# Side-chain replacements in a minibinder against a PhnB-like protein

The target was a PhnB-like domain-containing protein from Flavobacteriales.

Target sequence: MRSDVYLFFDGNCEEAMLYYQDIFDGKFEMIMRYSEGPPEFSSPEIANKIMHATLSFGTNSQIKLSDSFEEPLVKGNNSNISITADDEESGYAIFDGLADGGKTTMPYAEVFWGGKFGSCIDKFGIQWMISAPANDNS

Starting binder sequence: SRKFTEADIRRLYNKFSRILDRKFARQFREANPKDPDERRALRRKHKRLKDDTLANFEYLLRAILRRSQ

Every structure here was predicted, and every binding outcome was computed rather than measured.

## K15H

Computed binding held steady with K15H. In the binder's first helix, K15 had formed a salt bridge with target E40. Histidine hydrogen-bonded to that glutamate instead and rested against target P38, which may have been an even exchange. The starting design remained the template, the best design so far, on which the next mutant was built.

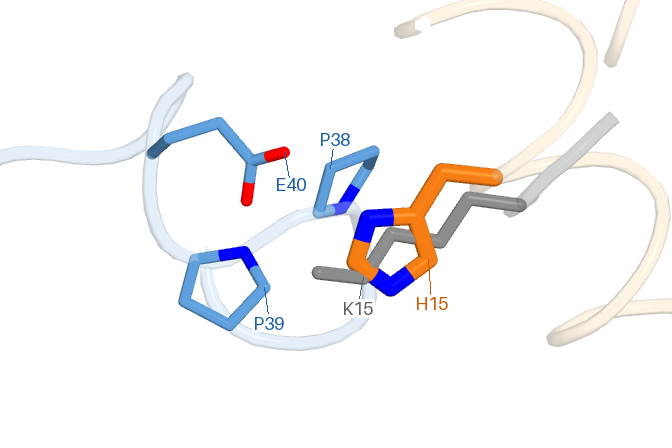
K15H beside target P38, P39 and E40, with the old side chain in gray, the new one in orange and target residues in blue. These views use one predicted model apiece and draw its polar contacts as dashes; the text goes by what most predictions agree on, which may be fewer bonds.

## F16L

F16L was predicted to stabilize the complex. The first-helix phenylalanine had touched target M32, G37, P38 and M51, whereas leucine kept only P38 and M51. Among other shifts, binder K23 gained a salt bridge with target E36 and binder T53 reached target M51. A smaller hydrophobic side chain may have let the surrounding residues settle more comfortably. This mutant became the template.

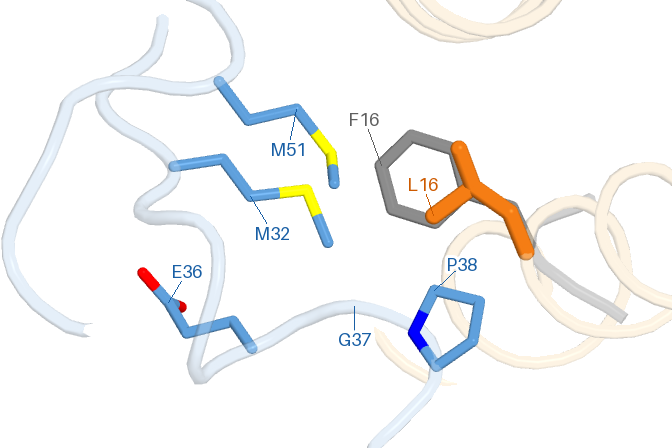
F16L with target M32, E36, G37, P38 and M51.

## L49N+T53F+F57R+L60Y

With L49N+T53F+F57R+L60Y, the modelled interface deteriorated sharply. These second-helix positions had covered a largely hydrophobic surface that included target M30, Y34, F41 and M51. The mutant could not be placed reliably on the target, so its contacts were unknown. Putting a charge where binder F57 had been was plausibly costly, but no replacement was tested alone. None was kept.

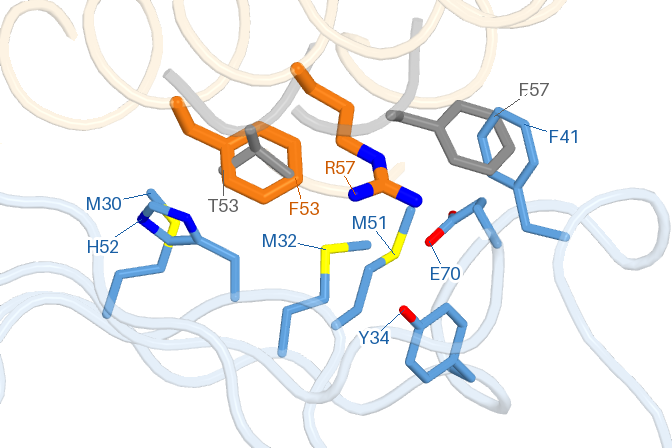
T53F and F57R with target M30, M32, Y34, F41, M51, H52 and E70.

## L16I

Computed binding went down with L16I. Isoleucine retained leucine's contacts with target P38 and M51 and added M32, but binder N56 lost its hydrogen bond to target S66, and binder L60 parted from target Y34. Isoleucine is the same size as leucine but branches closer to the backbone, so shape probably mattered here. The template kept L16.

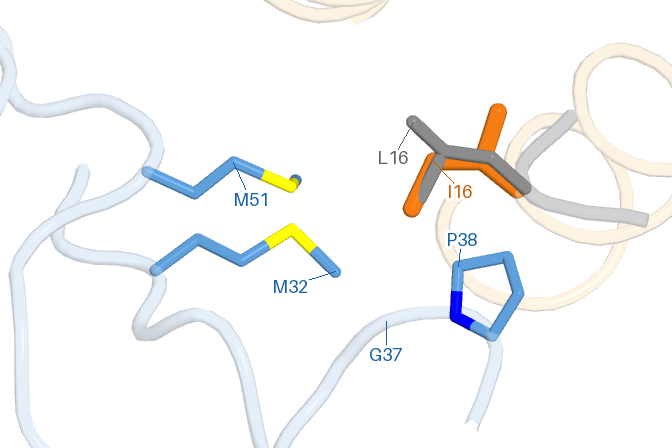
L16I among target M32, G37, P38 and M51.

## I19V

I19V was predicted to destabilize the complex. From the first helix, I19 had lain against G37 and P38 in a target loop, while valine only grazed target M32 and E36. Being one carbon smaller, it apparently lacked the reach to cover that loop. Isoleucine stayed.

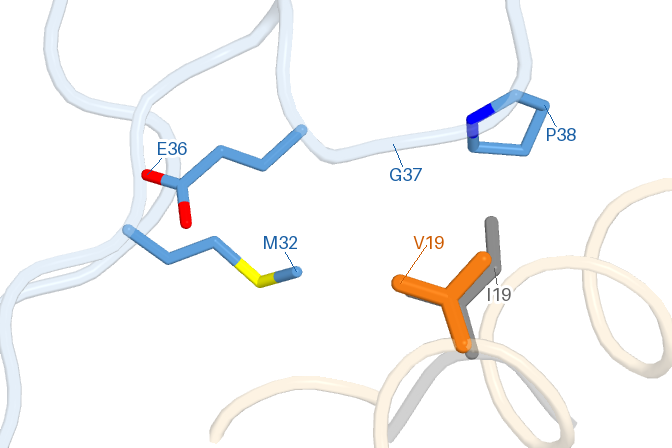
I19V near target M32, E36, G37 and P38.

## I64R

The modelled interface improved with I64R. Near the end of the second helix, isoleucine had made packing contacts with target F41 and E70. Arginine preserved these and added a hydrogen bond to the F41 backbone and a salt bridge with E70. Its hydrocarbon stem and charged tip seemed well suited to a site where an aromatic ring lay beside an acid. I64R was carried forward into the template.

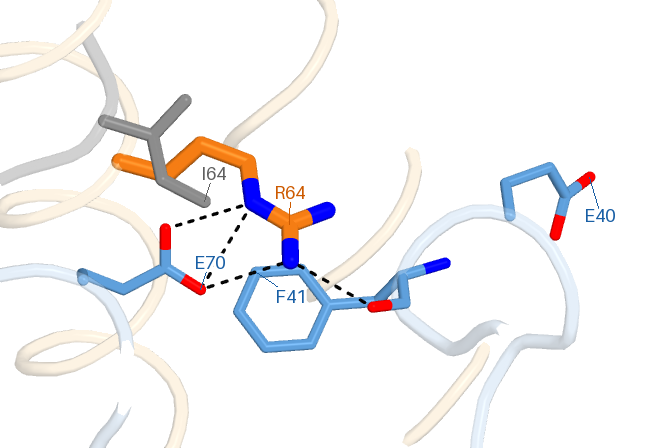
I64R beside target E40, F41 and E70.

## I19E

I19E lowered computed binding. Where isoleucine had sat against target G37 and P38, glutamate only brushed them and the neighboring E36. A carboxylate is a poor partner for a proline ring and may also have been repelled by target E36. As with valine, the loss of loop packing was a likely cause, and the template retained I19.

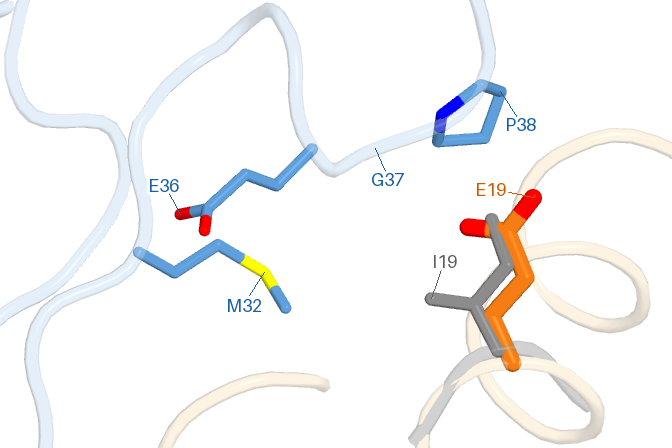
I19E with target M32, E36, G37 and P38.

## L12R+K15Q+L16F+I19F

Computed binding fell steeply for L12R+K15Q+L16F+I19F. In the template, this face of the first helix had engaged target M32, G37, P38, E40 and M51. The prediction gave no trustworthy arrangement for the mutant complex. Phenylalanines about a helical turn apart might have crowded the target loop, although the loss could not be assigned to any one replacement. The set was discarded.

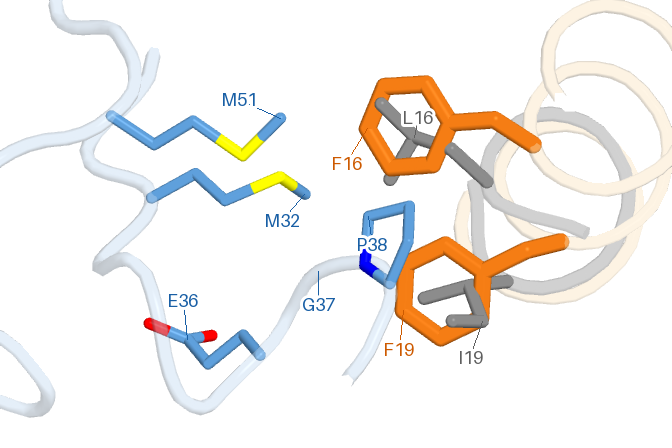
L16F and I19F with target M32, E36, G37, P38 and M51.

## F57M

The modelled interface deteriorated with F57M. The second-helix phenylalanine had spanned target P38, F41 and M51, and methionine no longer reached M51. Binder L60 also lost target Y34, and binder R64 lost its hydrogen bond to the target backbone. A broad, rigid ring probably filled this hydrophobic site better than a flexible chain. F57 was retained.

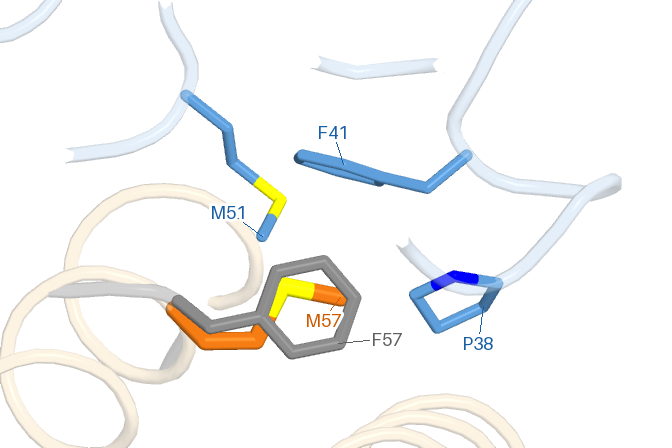
F57M among target P38, F41 and M51.

## R43K

R43K left computed binding essentially unchanged. Neither arginine nor lysine made a lasting contact with the target from this second-helix position, and the positive charge was conserved, so little effect would be expected. The template stayed as it was.

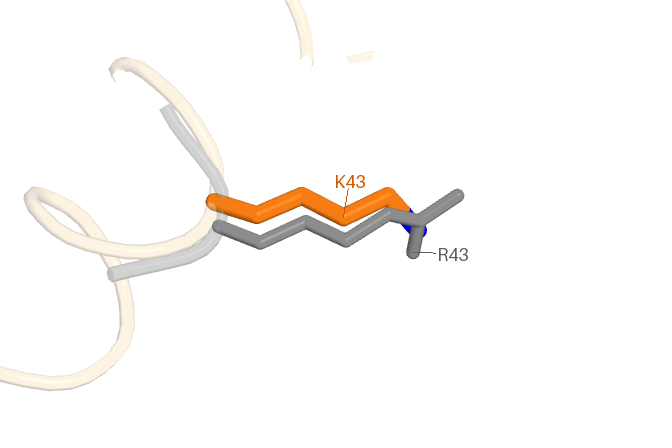
R43K, with no target residue near enough to be drawn.

## K15E

K15E was predicted neither to stabilize nor to destabilize the complex appreciably. Glutamate still touched target P38, but the salt bridge with target E40 disappeared, and binder D8 now lay near that same acid. Together with K15H, this suggested that the bridge contributed little, as is common for ion pairs exposed to water. The template kept K15.

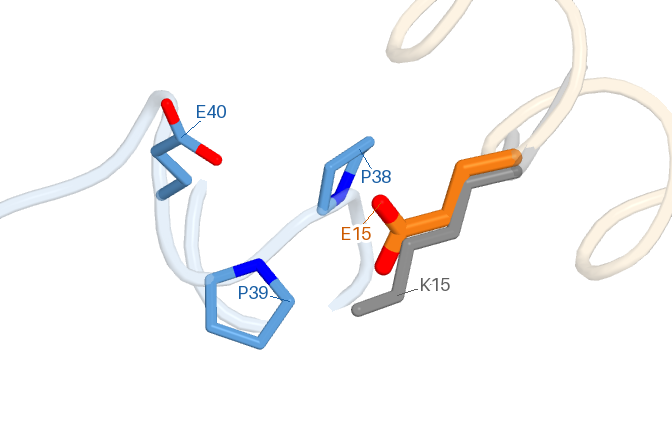
K15E beside target P38, P39 and E40.

## K23I+D52E+T53L+R64K

The combination K23I+D52E+T53L+R64K was predicted to destabilize the complex. Binder I23 lost lysine's contact with target M30, and binder E52 kept the salt bridge to target K64 but not the one to R2. Binder L53 added packing against target M32. At binder position 64, lysine still touched target F41 and E70 but made neither arginine's hydrogen bond nor its salt bridge. The polar losses may have outweighed the extra packing, though the effects could not be separated. The template was unchanged.

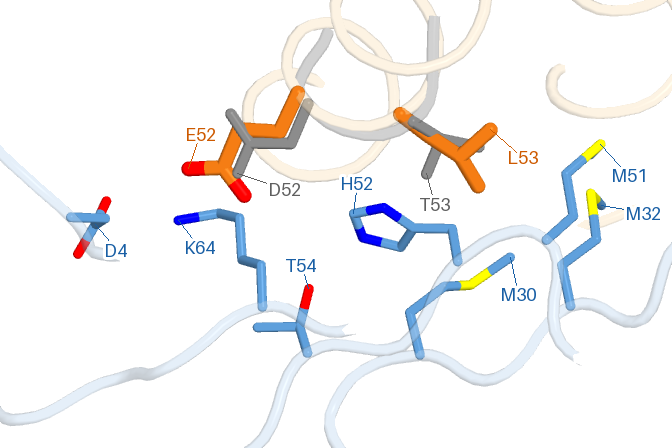
D52E and T53L with target D4, M30, M32, M51, H52, T54 and K64.

## K45L

The modelled interface fared about the same with K45L. In the second helix, lysine had paired with target E29 while sitting near the positive target K27. Leucine gave up both the attraction and the repulsion, and binder R48 took over the salt bridge to E29. These changes may have cancelled out, and the replacement was not adopted.

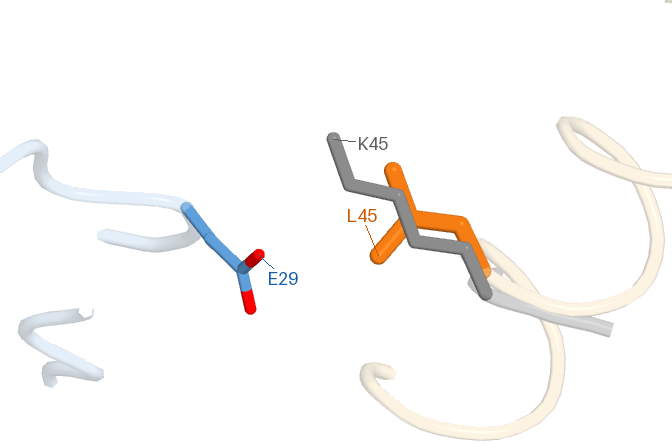
K45L near target E29.

## R64Y

R64Y sent computed binding far down. Tyrosine still lay against target F41 and E70, but the backbone hydrogen bond and the salt bridge were gone. Farther away, binder D52 lost its pairing with target R2. The result suggested that packing alone did not satisfy this site, and a stiff ring may also have fitted less well than an aliphatic chain. Arginine remained in the template.

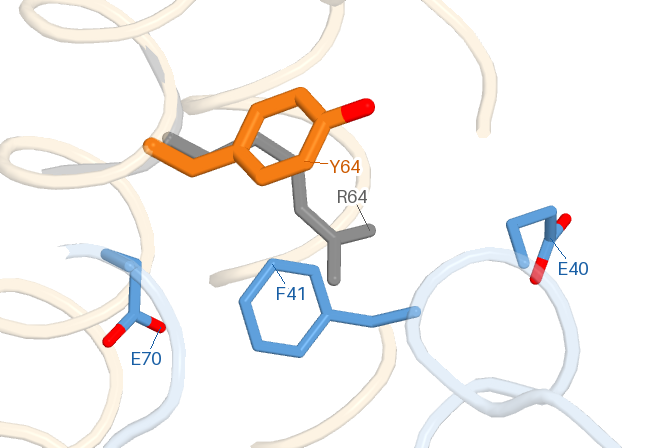
R64Y with target E40, F41 and E70.

## N56F+L60F+R64D+R66Y

N56F+L60F+R64D+R66Y was predicted to destabilize the complex severely. Binder N56 had hydrogen-bonded to target Y6, S66 and the M51 backbone, whereas phenylalanine offered only packing. Binder F60 touched target F8 and F41 but lost Y34. Binder D64 put a negative charge beside target E70, and binder Y66 gave up the salt bridge to target E71. The combined loss of polar partners along the second helix was a plausible cause, and none of these replacements was kept.

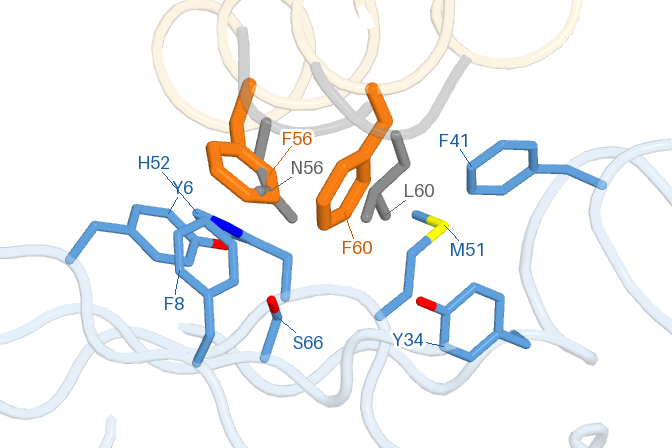
L60F and N56F with target Y6, F8, Y34, F41, M51, H52 and S66.

## A7R+T53I+Y59R+L60M

Computed binding went up with A7R+T53I+Y59R+L60M. Binder I53 kept threonine's contacts with target M30 and H52 and extended to M32, a reasonable match between nonpolar side chains. Binder R59 leaned on target F8, as tyrosine had, and added a hydrogen bond to target S68. Binder M60 held on to target Y34 and F41, while binder position 7 had no persistent contact before or after. Binder K23 also regained its salt bridge to target E36. Any of these changes could have contributed, and all four replacements entered the template together.

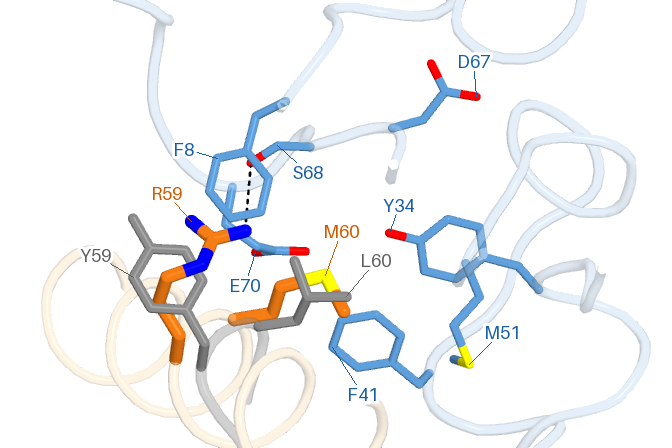
L60M and Y59R with target F8, Y34, F41, M51, D67, S68 and E70.

## L20V

With L20V, computed binding stayed roughly level. Valine reached target M32 from the first helix, as leucine had. In contrast to I19V, the shorter side chain preserved the original contact, which may explain why it was tolerated. The template retained L20.

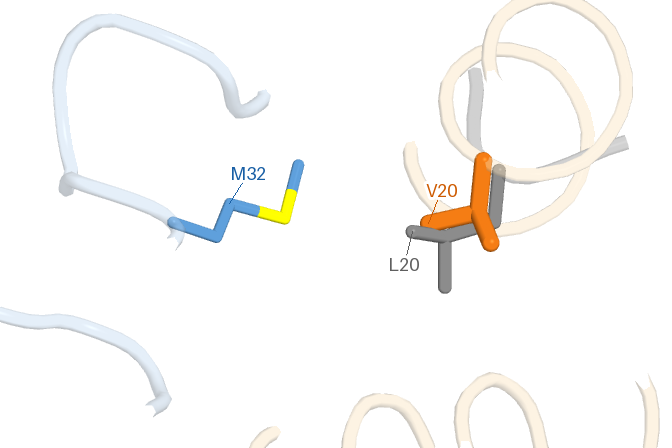
L20V beside target M32.

## K23N+D52F+I53F+A63N

The modelled interface deteriorated greatly with K23N+D52F+I53F+A63N. Binder N23 lost the salt bridge to target E36, and binder F52 lost the one to target K64. The rings at binder positions 52 and 53 found new neighbors, including target Y6 and M51, and binder N63 hydrogen-bonded to target E71. However, binder N56 and R59 lost their hydrogen bonds to target S66 and S68, respectively. Added bulk may have disturbed how the second helix sat on the target's strands, though no replacement could be singled out. The set was dropped.

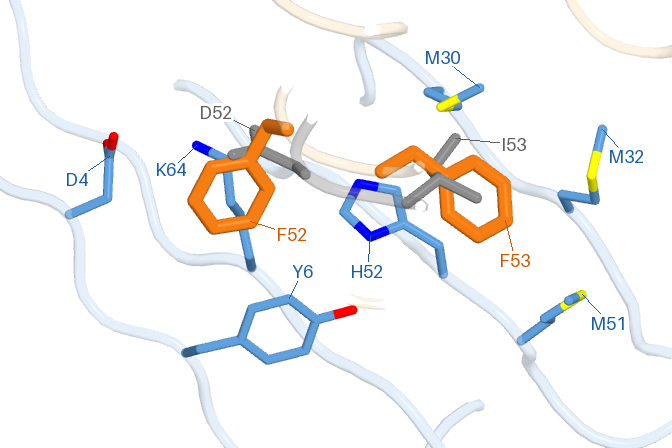
I53F and D52F with target D4, Y6, M30, M32, M51, H52 and K64.

## A63G

A63G made no clear difference to the modelled interface. Late in the second helix, alanine had rested against target E70 and E71, which glycine hardly reached, while binder D52 regained its salt bridge with target R2. The methyl group apparently contributed little, or its loss was offset. The template kept A63.

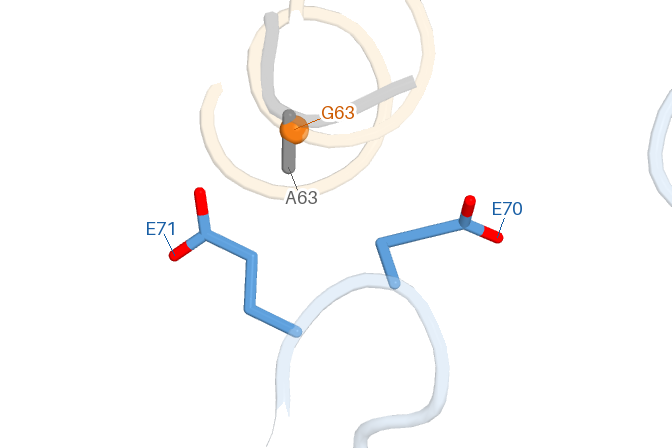
A63G near target E70 and E71.

## The best design: A7R+F16L+T53I+Y59R+L60M+I64R

The last template ranked highest in the series, with computed binding far above that of the starting design and a confidently predicted interface.

Final binder sequence: SRKFTERDIRRLYNKLSRILDRKFARQFREANPKDPDERRALRRKHKRLKDDILANFERMLRARLRRSQ

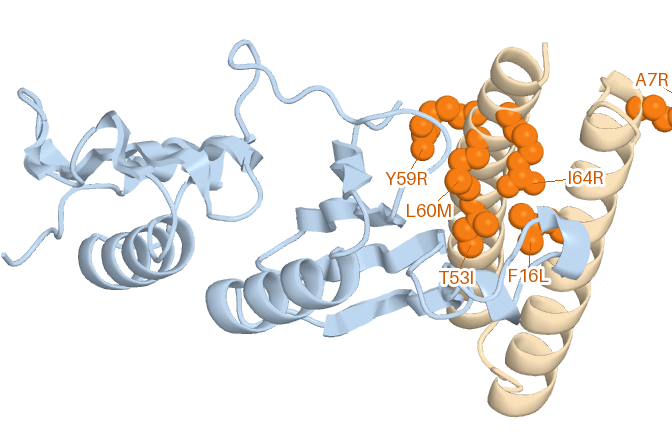
The whole final complex, with the target in pale blue, the binder in pale orange and the side chains that differ from the start as orange spheres.

## What the predictions favored against this target

The predictions favored well-fitted hydrophobic side chains over target M30, M32, Y34, P38, F41 and M51. Single replacements supported leucine at binder position 16, isoleucine at 19 and phenylalanine at 57. Binder I53 and M60 covered the same patch, but were supported only as part of a group.

Around that patch, the clearest preference was for arginine at binder position 64, where it combined packing, a hydrogen bond to the target F41 backbone and a salt bridge with target E70. More tentative evidence from combined replacements favored binder D52 opposite target K64, binder N56 near target Y6 and S66, and binder R59 against target F8 and S68. Binder positions 15, 20, 43, 45 and 63 tolerated the single replacements tried.

On the binder, the predictions argued against phenylalanine or isoleucine at 16, a shorter or acidic residue at 19, loss of the ring at 57 and tyrosine at 64. Every mutant that introduced an aromatic ring at 52, 53, 56 or 60 also had much lower computed binding, although always alongside other replacements. Overall, matching shape and preserving key polar partners appeared to matter more than touching more of the target.